Q: What is the target?

A: It is a protein from Persicobacteraceae that contains a SiaC family regulatory phosphoprotein domain, and this sequence may be just one domain of it.

Q: The target sequence is: MNDFYLKATAKTPEVRFESESGNFLFEGRSILENSVDFYKPLNEWLDSFLEVPTPKIHMDVKFEYFNTSSSKCLVEILRKLEKAHMSGKTKVHVDWYYEEEDEDMLDSGEDFRQIVNFPVQLCMMDDNY

The starting design, a 63-residue minibinder, is: DEEKERIKEEAMEELKEIYEEFMAEIEESSDGEERERRKRALRRLYRLLMITTYYDLLKKLYP

Backbone model:
């Protein structure tokens, strides 16, 4: 099964979900008014991948910013990962990145960490040159 | 006022399934103080999503 890759734009993140490694990445900004259409192909890819997932999934979430429409899509993705984790098909780990000054991103990550059953690590990002 | 109530109901409907699925899982997979902490986090997230969803919908009507 092929990898899922989308190149970043000013309003959409880079998305790289690697089918052989189980390494997943979101990076950049997610600010489209209609994020459902943007994330729909990823959700379809993810549904197929999770039929027979890698033994481990590691996802890096490096959003600079995301809007409410994107938040709903992200929550749906995290729920799919949680079901797979709890079923024993895979072991999910998420690194949630936030910039030192970004209290909103940190608070969001903390809430997700409490809500989901898989480990979420909050990673401060202060080394952008 | 009727328009604002309709917008609030629309925001609630958009978020309902996600909230109920997570809440059911939290209740099934945890107990005691852990369950209560996770419920508080979910309710906090839901309130934030409701507020932003409401204002996003409102902004489409009154740019």
């Amino acid at each position: 099964m092929n990898d899922f890759y989308l190149k970043a734009t000013a309003k959409t993140p880079e998305v790289r979900f690697e089918s052989e490694s189980g390494n997943f990445l979101f990076e950049g900004r997610s600010i489209l008014e209609n994020s459902v259409d943007f994330y729909k192909p990823l959700n379809e890819w993810l549904d197929s991948f999770l039929e027979v997932p890698t033994p481990k999934i590691h996802m890096d979430v490096k959003f600079e910013y995301f809007n409410t429409s994107s938040s709903k899509c992200l929550v749906e993705i995290l729920r799919k990962l949680e079901k797979a984790h709890m079923s024993g098909k895979t072991k999910v780990h998420v690194d949630w990145y936030y910039e030192e000054e970004d209290e909103d991103m940190l608070d969001s990550g903390e809430d997700f960490r409490q809500i989901v059953n898989f480990p979420v690590q909050l990673c401060m990002m202060d080394d952008n040159y | 006022d009727e328009e604002k109530e309709r917008i609030k109901e629309e925001a609630m409907e958009e978020l309902k399934e996600i909230y109920e699925e997570f809440m059911a899982e939290i209740e099934e997979s945890s107990d005691g103080e852990e369950r209560e902490r996770r419920k508080r986090a979910l309710r906090r997230l839901y309130r934030l999503l409701m507020i932003t969803t409401y204002y996003d919908l409102l902004k489409k009507l009154y740019p």

Where do they meet?

A: Two binder helices lie against a mostly helical target surface, where nonpolar V75, F112 and I115 sit among charged K72, R79 and D111. All structures and binding outcomes here are computed, not measured.

Q: The first candidate carries F22M/R38L. What does that do to target engagement?

A: It is predicted to weaken. In the starting design, F22 rests against the target's R79, E82 and I115, while R38 hydrogen-bonds to the backbone of Q114 and I115. The candidate has no reliable pose. Losing either the ring or the hydrogen-bond donor could be responsible.

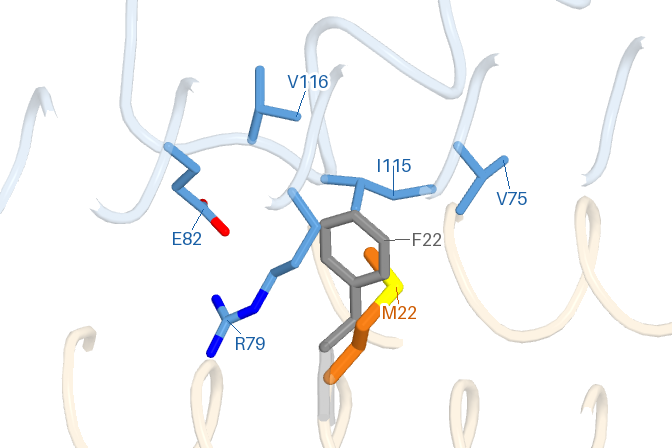
F22M, overlaid on the earlier pose near R79, E82 and I115, with the old side chain gray, the new one orange and target residues blue. In every panel, a dashed line is a polar contact in that particular model; a bond that most other predictions lack is treated as absent in the text.

Q: E21L and the working design, still the starting sequence, bind about equally. True or false?

A: False; predicted binding is worse. E21, on the first helix, forms a salt bridge with the target's R79. Leucine cannot pair with that charge, which may be why no convincing complex emerges.

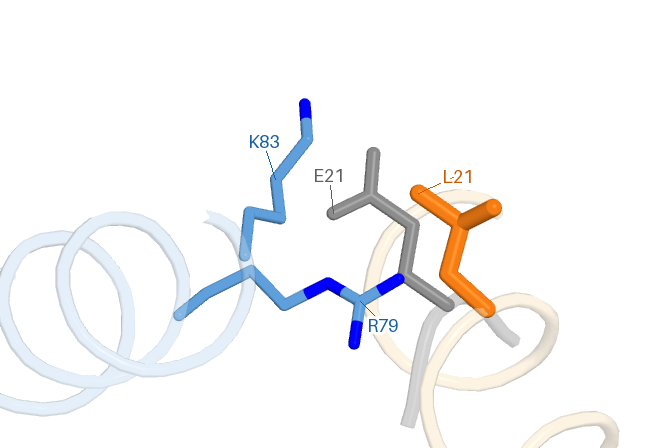
E21L with the target's R79 and K83.

Q: Would L49D outperform the working design?

A: No, it is expected to underperform. L49, on the second helix, only grazes the target's T68 and S71. Aspartate's placement is uncertain, but a charge may be costly where the interface shields it from water.

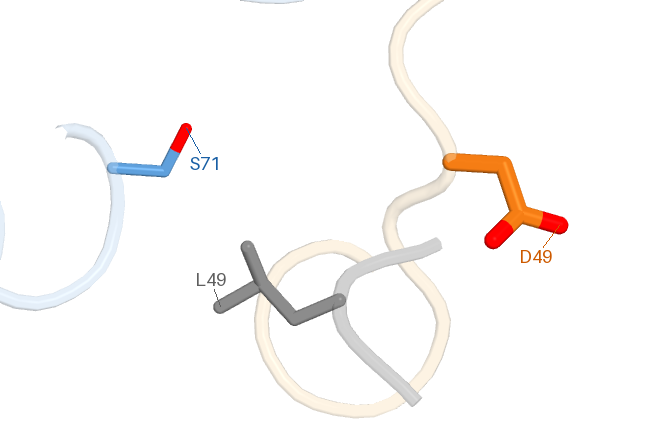
L49D, overlaid on the earlier pose beside the target's S71.

Q: With E14Y/R37N, the binder no longer binds as well. True or false?

A: True, according to the prediction. E14 pairs with the target's K72, whereas R37 just brushes Q114. The lost salt bridge is a plausible cause, but the substitutions come together and give no dependable pose.

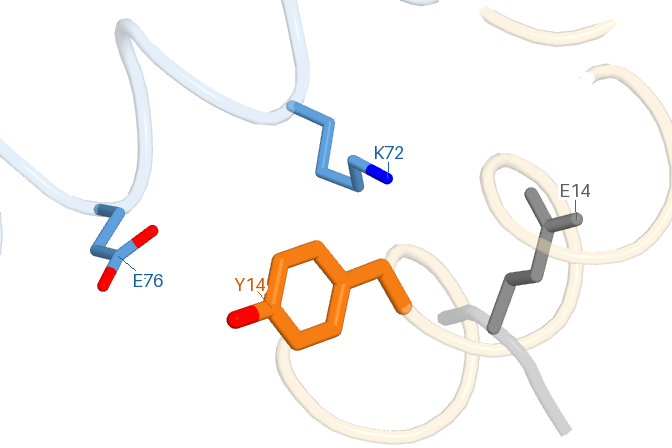
E14Y with the target's K72 and E76.

Q: What follows from R38K/D56M?

A: Probably weaker engagement, with no clear pose. Lysine keeps R38's charge but lacks the broad guanidinium group suited to bonding with several target backbone carbonyls. D56 has no lasting target contact, yet its replacement may matter too.

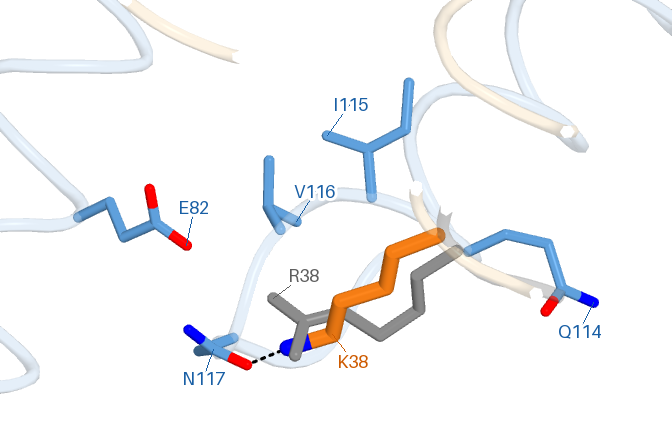
R38K with the target's Q114, I115, V116 and N117.

Q: Does D56S bind about as well as the working design?

A: No, it is predicted to bind worse, and its position on the target is unresolved. Since D56 has no steady partner, the contacts do not explain this.

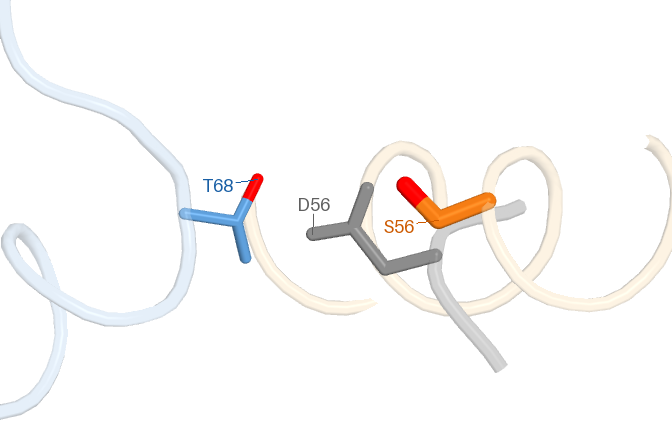
D56S near the target's T68.

Q: True or false: L15Y/T52Y would outperform the working design.

A: False; the predictions roughly tie. Y15 leans on the target's K72, which L15 hardly reaches. Y52 keeps T52's packing against T68 but loses its hydrogen bond. Gain and loss may cancel, and the working design stays unchanged.

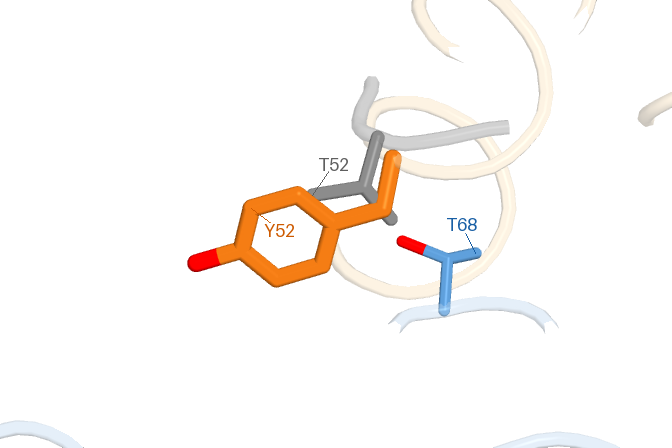
T52Y with the target's T68.

Q: Does L42I leave the binder binding less well?

A: Yes, in the model. L42 sits against the target's I115, and the isoleucine version finds no trustworthy pose. Isoleucine is equally nonpolar but branches nearer the backbone, so shape seems to matter here.

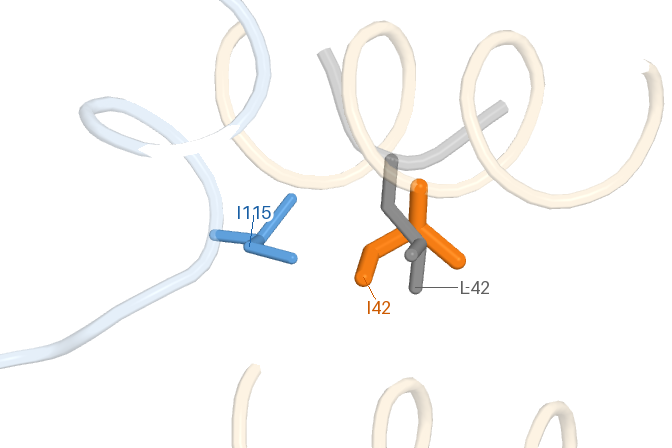
L42I with the target's I115.

Q: How does D56E affect engagement?

A: It probably strengthens it. Where aspartate has no steady partner, glutamate forms a salt bridge with the target's K72. One extra methylene apparently brings the charge within reach. This becomes the working design.

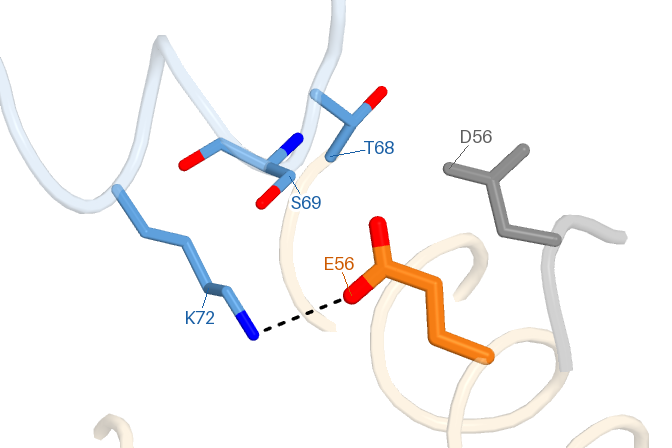
D56E with the target's T68, S69 and K72.

Q: I18V/F22L binds about as well as that working design. True or false?

A: False; predicted binding is far worse, with no credible pose. I18 normally meets the target's V75 and E76, and F22 covers R79, E82 and I115. Both substitutions shrink side chains, which could leave the first helix poorly seated.

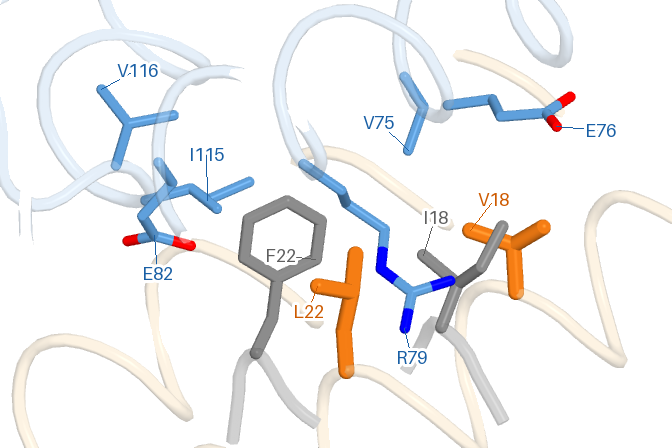
I18V/F22L with the target's V75, E76, R79, E82 and I115.

Q: Would L49M/K59R outperform the working design?

A: Yes, by a large predicted margin, and both are carried forward. In the working design, L49 lies against the target's S71, K72 and V75; M49 keeps the last two. R59 barely reaches the target's E33, giving up K59's salt bridge.

Elsewhere, the binder's T53 gains a hydrogen bond to K72 and L45 reaches D111, while F22, R38 and T52 each lose a contact. Flexible methionine may let the helix settle better, but neither substitution is tested alone.

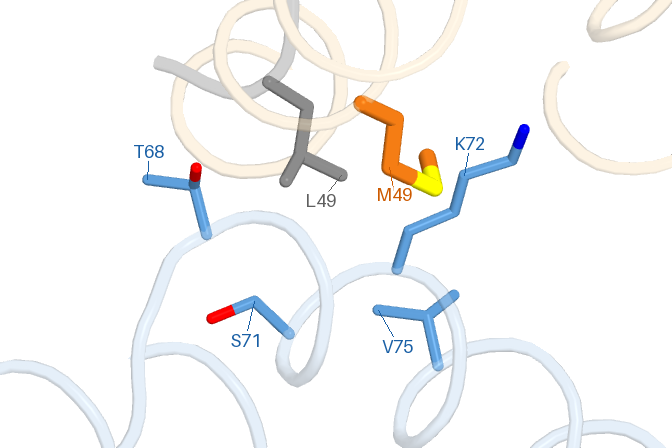
L49M with the target's T68, S71, K72 and V75.

Q: With F22W, the binder no longer binds as well. True or false?

A: True, and the predicted drop is large. Tryptophan keeps phenylalanine's contacts with the target's V75, R79 and I115, adds V116 and hydrogen-bonds to E82. However, the pose shifts. The binder's E25 and R37 gain partners, but I18 leaves E76 and R79, and E21 loses its salt bridge to K83. The larger ring seems to gain local contacts at the expense of overall fit.

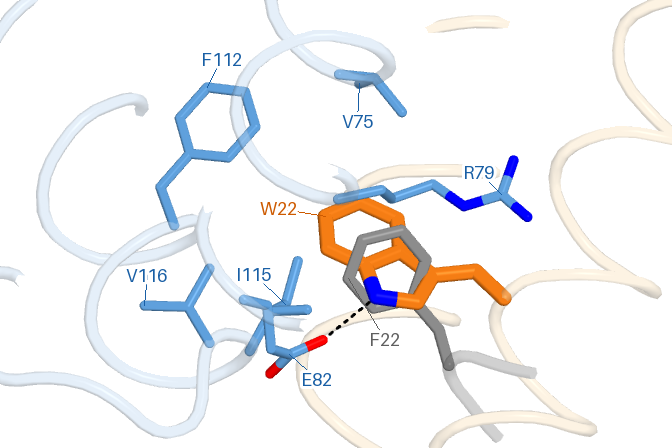
F22W with the target's V75, R79, E82, I115 and V116.

Q: What is the consequence of E25K/R38Q?

A: Probably weaker engagement. In the working design, E25 touches the target's M86 and hydrogen-bonds to N117, while R38 bonds to N117 and the Q114 backbone. Neither replacement holds a steady contact, and the binder sits differently. These polar links may help fix its orientation.

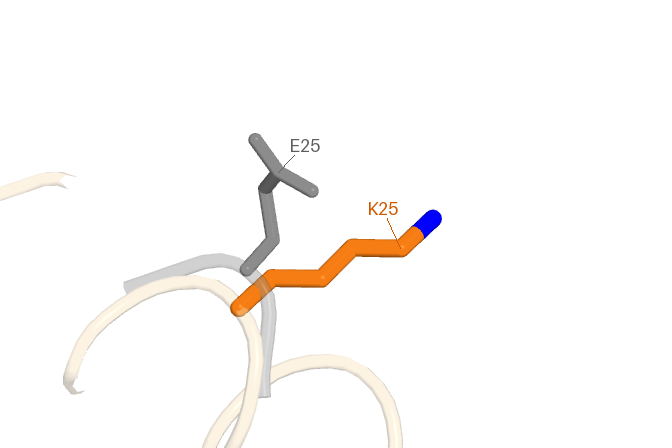
E25K, with the old binder overlaid on the new pose and no target residue close enough to draw.

Q: Are T52A and the working design about equal?

A: No, T52A is predicted to bind better and is kept. T52 hydrogen-bonds to the backbone of the target's T68 and touches S69 and K72; alanine simply nestles against T68 and K72. The binder's L48 and I51 now reach T68, although the E14–K72 salt bridge and I18's contact with E76 disappear. Alanine may allow a closer approach, but size cannot be the whole story, given the earlier tie with tyrosine alongside L15Y.

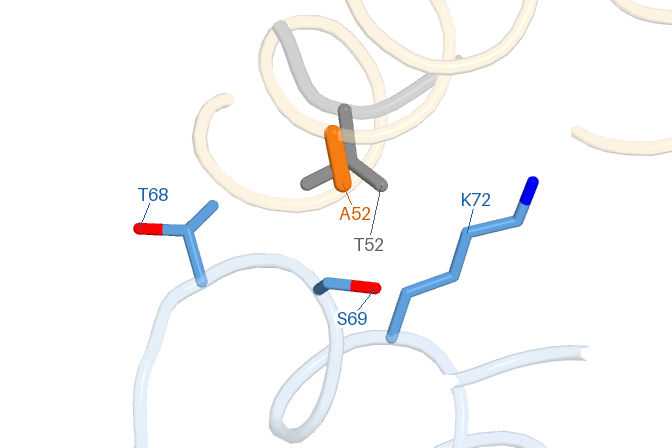
T52A with the target's T68, S69 and K72.

Q: True or false: E25N/R59E would outperform the working design.

A: True, as modelled, so both are adopted. N25 still touches the target's M86 but hydrogen-bonds to E82 instead of N117. R59, by now bonded to the backbone of the target's E33, gives way to a glutamate that bonds to N34. The binder's R38 also gains a hydrogen bond to V116's backbone. A neutral amide may suit acidic E82 better than a carboxylate does, though the credit cannot be divided.

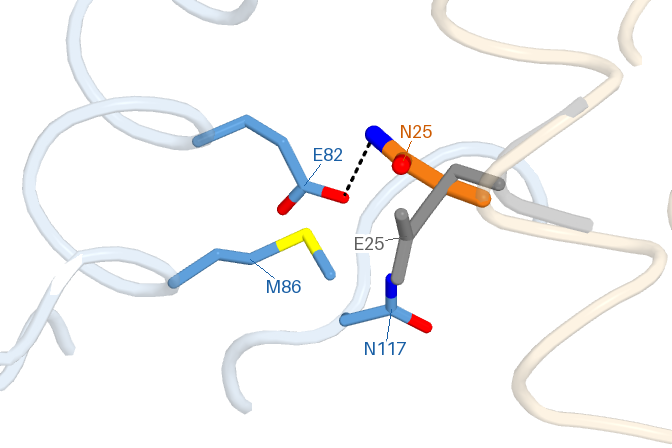
E25N with the target's E82, M86 and N117.

Q: Does E17N/R44L leave the binder binding less well?

A: Yes, far less well by prediction, and no firm pose remains. E17 only skims the target's R79, but R44 forms a salt bridge with D111 that leucine cannot make. That loss is the likelier cause, though E17N may contribute.

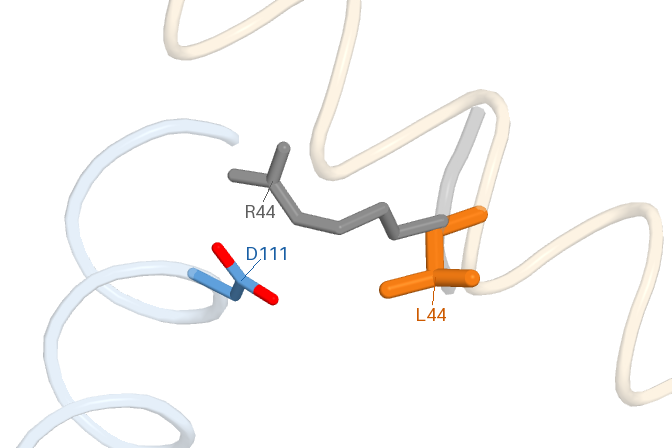
R44L, overlaid on the earlier pose beside the target's D111.

Q: Which design is best overall?

A: The one carrying E25N/L49M/T52A/D56E/K59E. It has a confidently modelled interface and is predicted to bind far better than the start.

Its sequence is: DEEKERIKEEAMEELKEIYEEFMANIEESSDGEERERRKRALRRLYRLMMIATYYELLEKLYP

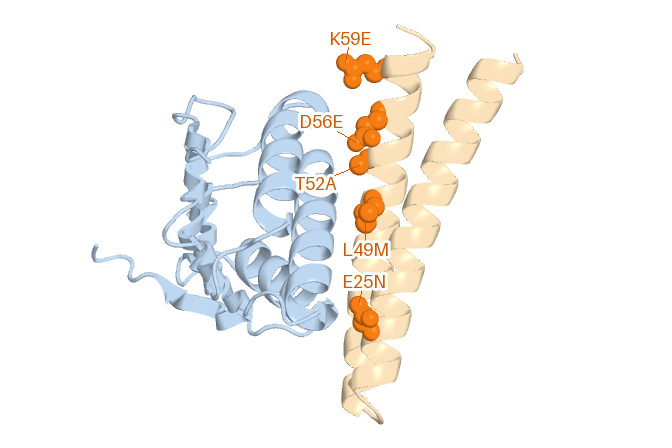
The final complex, with the target pale blue, the binder pale orange and side chains that differ from the start as orange spheres.

Q: What does this target want from a binder?

A: The predictions favor a closely fitted nonpolar center: F22, L42, L45 and M49 over the target's V75, F112 and I115, with I18 against R79. Near the target's T68, they favor alanine at 52, flanked by L48 and I51.

Around that center, they favor complementary charges with enough reach: the binder's E21 for R79 and K83, R44 for D111, and E56 for K72. Hydrogen bonds complete the interface, from R38 to the Q114–N117 stretch, N25 to E82, T53 to K72 and E59 to N34.

They disfavor tryptophan at 22, isoleucine at 42, aspartate at 49, serine at 56 and leucine at 21. Replacing R38 or R44, or shrinking I18 and F22, also looks risky, though that evidence comes only from paired substitutions. Extra contacts at one position appear to help only if the rest of the binder stays well seated.